# Designing a nanobody against small nuclear ribonucleoprotein E

The site considered here on metazoan small nuclear ribonucleoprotein E mixes hydrophobic strand residues with carboxylates, amides and backbone groups. A binder must cover the nonpolar surface while replacing the hydrogen bonds that nearby polar groups make with water. All structures and binding outcomes below are computed predictions, not measurements.

Target sequence: MASKSFSGRKLMVQPINLIFRFVQNKTRVQIWLYEDTTTRLEGIITGFDEYMNLVLKDTEEINLTNNERNSFGRLMLKGENVTVIMKCPRPEED

Starting nanobody: QVQLQESGGGLVQPGGSLRLSCAASGTLSSIVRIGWYRQAPGKERELVASINRGGRTIYAESVEGRFTISRDNVKNTLYLQMNSLKPEDTAMYYCRDSSSTSWGQGTQVTVSS

Backbone model:
Amino acid sequence: MASKSFSGRKLMVQPINLIFRFVQNKTRVQIWLYEDTTTRLEGIITGFDEYMNLVLKDTEEINLTNNERNSFGRLMLKGENVTVIMKCPRPEED
Amino acid sequence: QVQLQESGGGLVQPGGSLRLSCAASGTLSSIVRIGWYRQAPGKERELVASINRGGRTIYAESVEGRFTISRDNVKNTLYLQMNSLKPEDTAMYYCRDSSSTSWGQGTQVTVSS
Repeated sequence: MASKSFSGRKLMVQPINLIFRFVQNKTRVQIWLYEDTTTRLEGIITGFDEYMNLVLKDTEEINLTNNERNSFGRLMLKGENVTVIMKCPRPEED
Repeated sequence: QVQLQESGGGLVQPGGSLRLSCAASGTLSSIVRIGWYRQAPGKERELVASINRGGRTIYAESVEGRFTISRDNVKNTLYLQMNSLKPEDTAMYYCRDSSSTSWGQGTQVTVSS
């Protein structure tokens, strides 16, 4: 299925087809947040739209200053928050 | 060093509203990301909402559309406006700088008929 490219953001653009593959494969991803160098999210993308708004499950907030993790559970993440979406480097359980 | 104090909790009926406050002792605008967390008895603490210095917000799905996080840099206060409250929102609520290693006393919210 062809996916539209989302443009006009000041962020690294992720091809929509890569996001679709993350959803299909239930890949746990790490998400870098706009204007935030101290906090990242990890979770499994369960849905997205053409504006790159995401629905996540099993989401954790990761504090890079002290390495604490706090559960977010399911969340709706507006695409304006996102700078990078990448596979988690070391998913211990999957 | 910015210290944070929660207030505004209470007992409210389902469907009611409540506004939590988080007063900062220093400059709130120096905090990169600040959020509201909650912990119900017997459950893990969870992040409810956060807001970055630029005003971008993130919400747990369970509160999206019902809760609104906001910051008032003039009053040095973070708020959580809670509408359409449900019994499952019953918890101790904490505000916290995401870079902090400590938790305040919290403020209790109880939603019961």

Numbering is sequential along each chain, with no antibody scheme applied. Residues belong to the binder unless marked as the target's. Each design makes one or more swaps in the parent sequence, the best so far, and is compared with it.

## Design 1: G54K, Y59L and S98L

In CDR2, G54 grazes target E35, and Y59 grazes target L75 and M76. In CDR3, S98 hydrogen-bonds to target T39. Together, these swaps sharply lower predicted affinity. No reliable binding arrangement emerges, so the cause cannot be traced to any one swap.

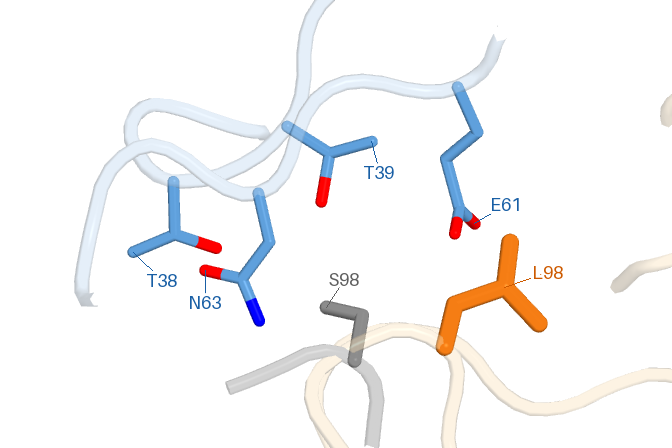
S98L near target T38, T39, E61 and N63, with the old side chain gray, the new one orange and target residues blue. In every panel, a dashed line is a polar contact in that particular model; a bond that most other predictions lack is treated as absent in the text.

## Design 2: I58R

I58 in CDR2 rests against target L33 and L77. The modelled interaction of the I58R variant loses much strength against the parent sequence. The complex has no dependable geometry, probably because a long, charged side chain is costly to bury between leucines.

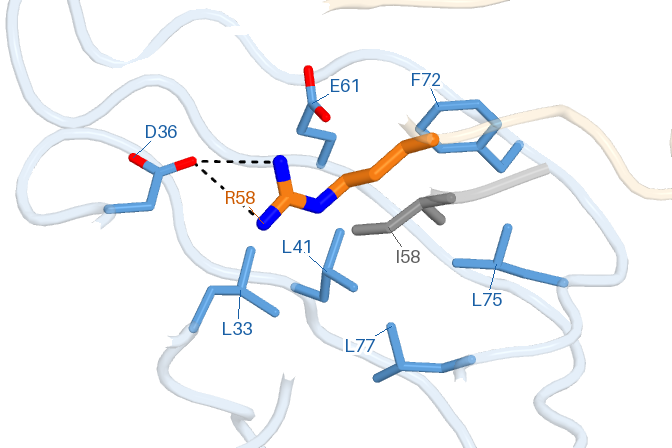
I58R with target L33, F72, L75 and L77.

## Design 3: R56H

R56 in CDR2 lies against target Y34 and hydrogen-bonds to the backbone of target E80. The prediction for R56H is a probable impairment. Histidine keeps the tyrosine contact but loses the hydrogen bond, presumably for lack of reach.

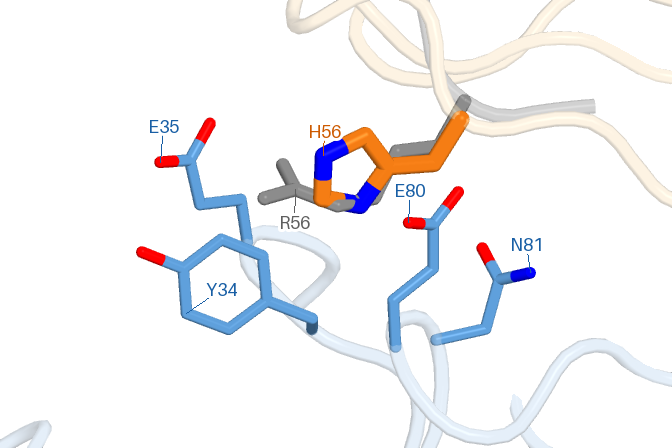
R56H with target Y34 and E80.

## Design 4: N52F, R56S and S98G

N52 in CDR2 hydrogen-bonds to the backbone of target Y34, while R56 engages target Y34 and E80, and S98 target T39. With all three swaps, the complex is expected to be less stable.

F52 meets target L33 and N81, S56 hydrogen-bonds to target N81, and G98 makes little contact. Binder E61 also loses its backbone pairing with target R74. Removing R56 may contribute, but the effects cannot be separated.

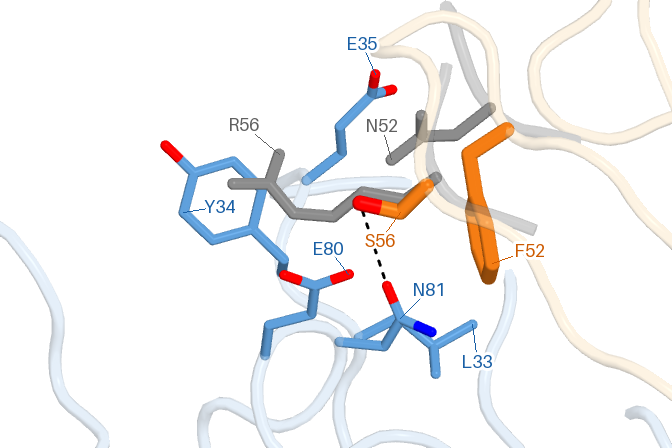
R56S and N52F with target L33, Y34, E80 and N81.

## Design 5: R56G

This swap deletes the side chain that bridges target Y34 and E80. Carrying R56G, the binder forms a weaker predicted interaction than the parent sequence. Glycine only brushes target N81, and binder E61 loses contact with target M76. As with histidine, the result suggests that arginine's length and hydrogen bonding matter here.

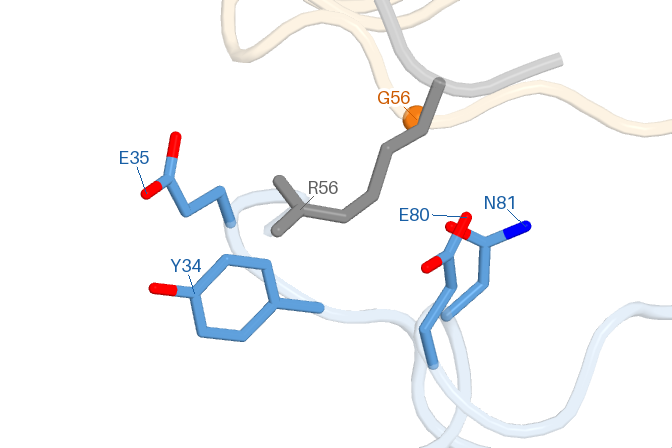
R56G with target Y34, E80 and N81.

## Design 6: S50T

S50 in CDR2 has no consistent contact with the target. S50T raises predicted affinity. Threonine only skims target E61, but S98 gains a hydrogen bond to that glutamate, so the added methyl group may act indirectly by adjusting the fit. This design becomes the parent sequence.

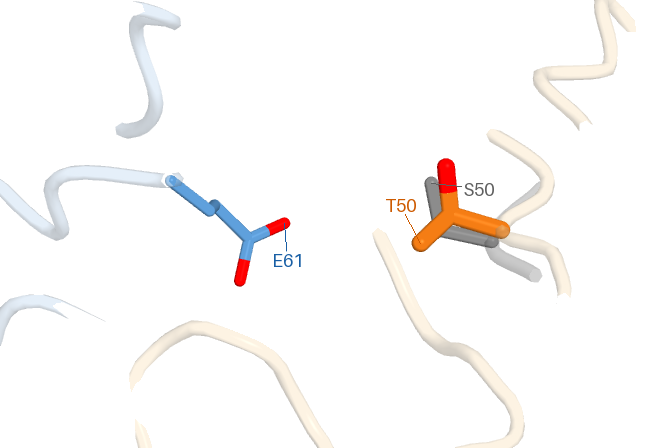
S50T beside target E61.

## Design 7: S100A

S100 in CDR3 lightly touches target N63, N66 and E68. The S100A variant keeps about the predicted strength of the parent sequence. Alanine makes the same faint contacts, although T101 loses contact with target N66. The hydroxyl appears dispensable, and the parent sequence stays unchanged.

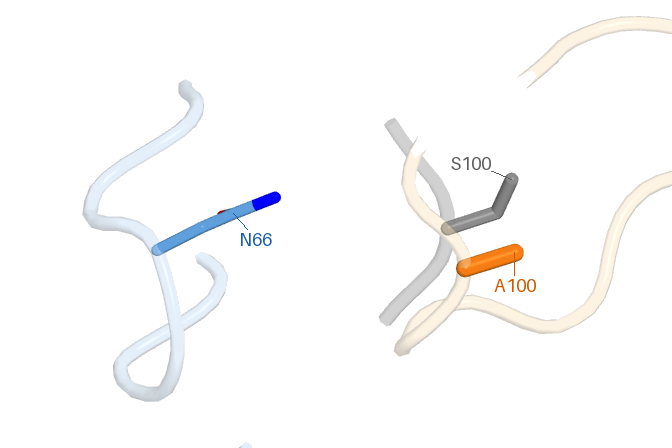
S100A beside target N66.

## Design 8: S98M

S98 now hydrogen-bonds to target E61 and, through its backbone, to target N63. The forecast for S98M is a severe impairment. Methionine presses against target E61, and both bonds disappear. A bulky nonpolar group probably crowds this polar spot, consistent with the leucine in design 1.

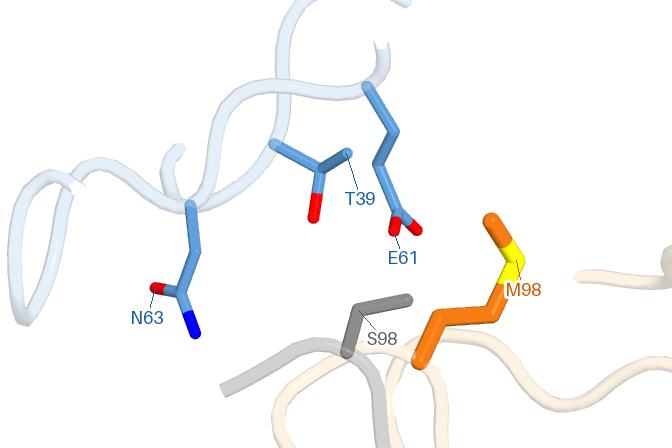
S98M with target T39, E61 and N63.

## Design 9: G54R, Y59M and S98G

G54 sits at the edge of target E35, Y59 pairs backbone to backbone with target M76, and S98 bonds to target E61 and N63. With these swaps, the modelled complex is less stable.

R54 gains a salt bridge to target E35, but M59 loses the backbone pairing and G98 makes only light contacts. Whichever swap is responsible, a new salt bridge does not guarantee a net gain.

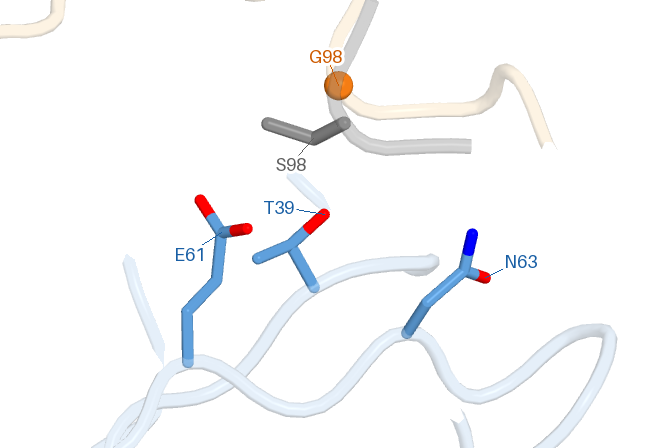
S98G with target T39, E61 and N63.

## Design 10: Y59F

Y59 contacts target M76 through its backbone, and this swap removes only the ring hydroxyl. Carrying Y59F, the binder is predicted to interact more weakly than the parent sequence. The backbone bond survives, while binder E61 loses contact with target M76, and T101 with target N66. The contacts do not explain why the hydroxyl matters.

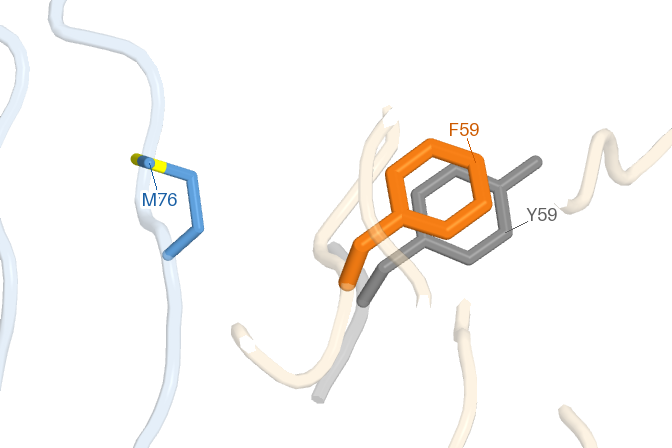
Y59F beside target M76.

## Design 11: S98G

Here the serine that bonds to target E61 and N63 is replaced on its own. S98G increases predicted affinity. Glycine gives up the bond to target E61, but its backbone bonds to both target N63 and N66. Lacking a side chain may let CDR3 settle closer, a benefit that the accompanying swaps in designs 4 and 9 could have masked. S98G joins the parent sequence.

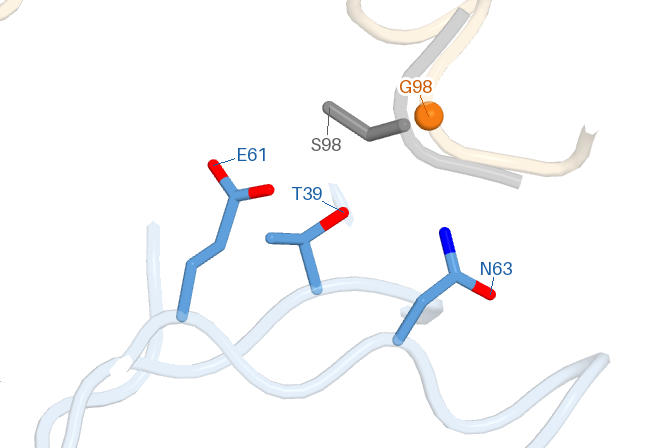
S98G alongside target T39, E61 and N63.

## Design 12: R33Q

R33 in CDR1 forms a salt bridge with target D36 and leans on target T39. The computed interaction of the R33Q variant is far weaker than that of the parent sequence. Glutamine still hydrogen-bonds to target D36, but G98 loses its bond to target N66. A neutral amide seems a poor substitute for a positive charge beside this aspartate.

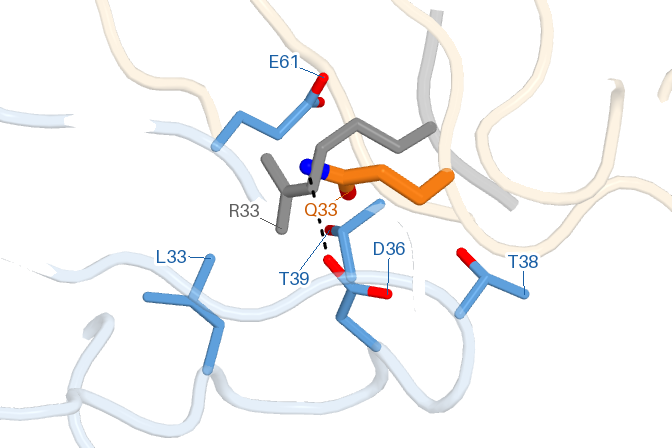
R33Q with target D36 and T39.

## Design 13: L28I, N52S and S100A

L28 in CDR1 has no lasting target contact, N52 bonds to the backbone of target Y34, and the backbone of S100 bonds to target N66. For this combination, the prediction is a probable improvement.

Neither I28 nor S52 contacts the target steadily, and A100 keeps the backbone bond. S99 trades its backbone bond to target N66 for a hydrogen bond to target N63 and contact with target T65. That shift may help, but no single swap can be credited. All three enter the parent sequence.

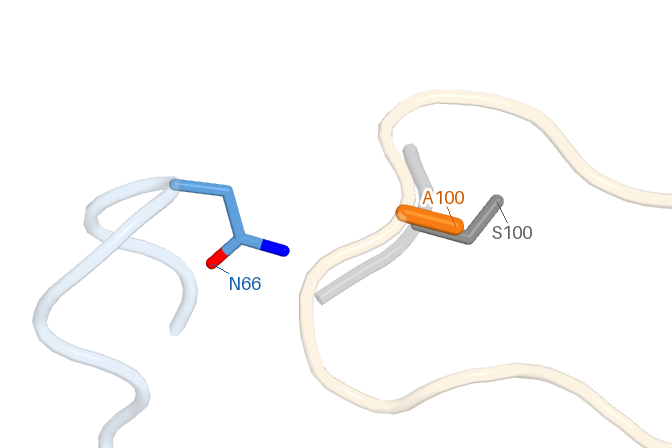
S100A next to target N66.

## Design 14: R96Y

R96 in CDR3 forms a salt bridge with target E68. If the binder acquires R96Y, the complex is expected to be much less stable. Tyrosine only grazes target E61, N63, E68 and N70, and G98 and S99 each lose a hydrogen bond. The salt bridge may help hold the whole loop in place.

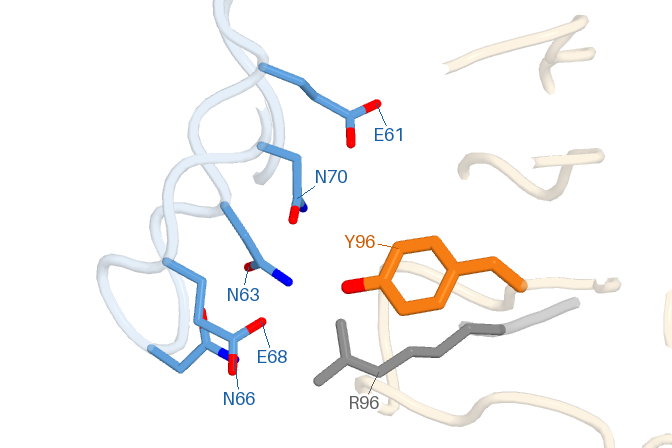
R96Y with target E61, N63, E68 and N70.

## Design 15: I58N, R96K and G98S

I58 is now surrounded by target L33, F72, L77 and N81. R96 pairs with target E68, and G98 bonds to target N63 and N66. Carrying these swaps, the binder has a far weaker predicted interaction than the parent sequence.

N58 gains several hydrogen bonds but loses target L33 and F72. K96 pairs with target E61 instead, and S98 loses both backbone bonds. Any of these losses could contribute.

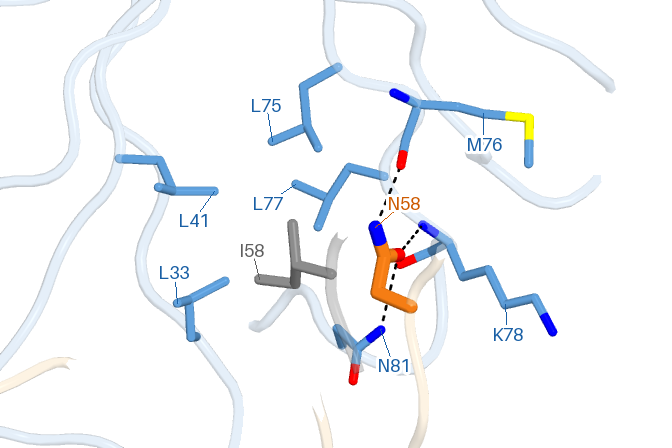
I58N with target L33, M76, L77, K78 and N81.

## Design 16: R56S, Y59I and G98S

R56 spans target Y34 and E80, Y59 lightly touches target F72, L75 and M76, and G98 bonds to target N63 and N66. These swaps greatly reduce predicted affinity.

S56 bonds to target E80 but loses target Y34, I59 pairs with the backbone of target M76, and S98 loses both backbone bonds. All three positions proved sensitive to single swaps, so the cost may be shared.

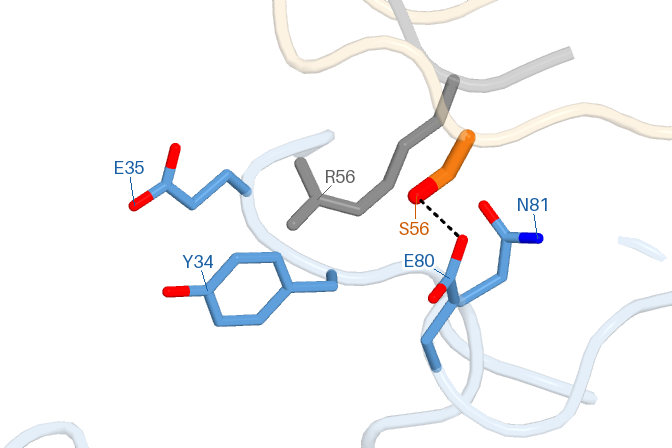
R56S with target Y34 and E80.

## Design 17: V32Y, G98S and S99L

V32 in CDR1 rests on target D36, G98 bonds to target N63 and N66, and S99 engages target N63 and T65. The modelled interaction of this variant falls far below that of the parent sequence.

Y32 keeps the contact with target D36. S98 bonds to target T38 and N63 but loses target N66, and L99 forfeits its hydrogen bond. A disturbed CDR3 network is a plausible cause, although V32Y may also contribute.

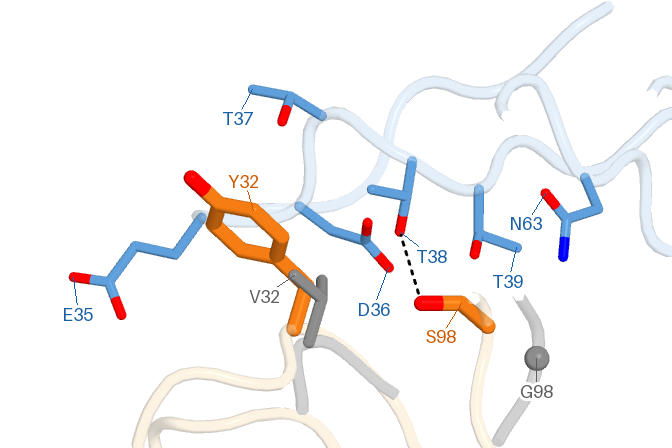
G98S and V32Y with target D36, T38 and N63.

## The resulting binder

Design 13 is the best overall, carrying L28I, S50T, N52S, S98G and S100A. It is predicted to bind far better than the starting nanobody, with a confidently modelled interface.

Final sequence: QVQLQESGGGLVQPGGSLRLSCAASGTISSIVRIGWYRQAPGKERELVATISRGGRTIYAESVEGRFTISRDNVKNTLYLQMNSLKPEDTAMYYCRDGSATSWGQGTQVTVSS

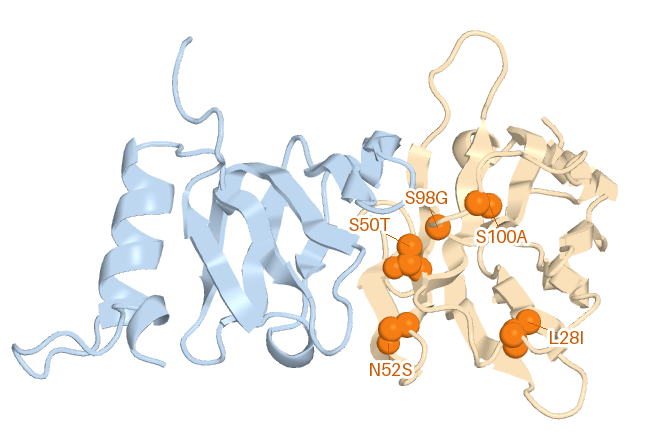
The final complex, with the target pale blue, the binder pale orange and side chains that differ from the start as orange spheres.

## What this target wants

The predictions favor a hydrophobic center, with I58 against target L33, F72 and L77. L47, T50 and A60 also cover target F72. Around this center, they favor three arginines: R33 for target D36, R96 for target E68, and R56 for target Y34 and the backbone of target E80. Binder E61 pairs with target R74 by both charge and backbone, though it is never varied.

Along target N63, T65 and N66, small CDR3 residues fare best: glycine at 98, serine at 99, and alanine or serine at 100. Tyrosine is preferred at 59 and threonine at 50, for reasons the contacts leave unclear.

The predictions disfavor charged and perhaps polar side chains at 58, bulk at 98, and replacement of the three arginines. Extra hydrogen bonds or salt bridges do not appear to repay the loss of these features.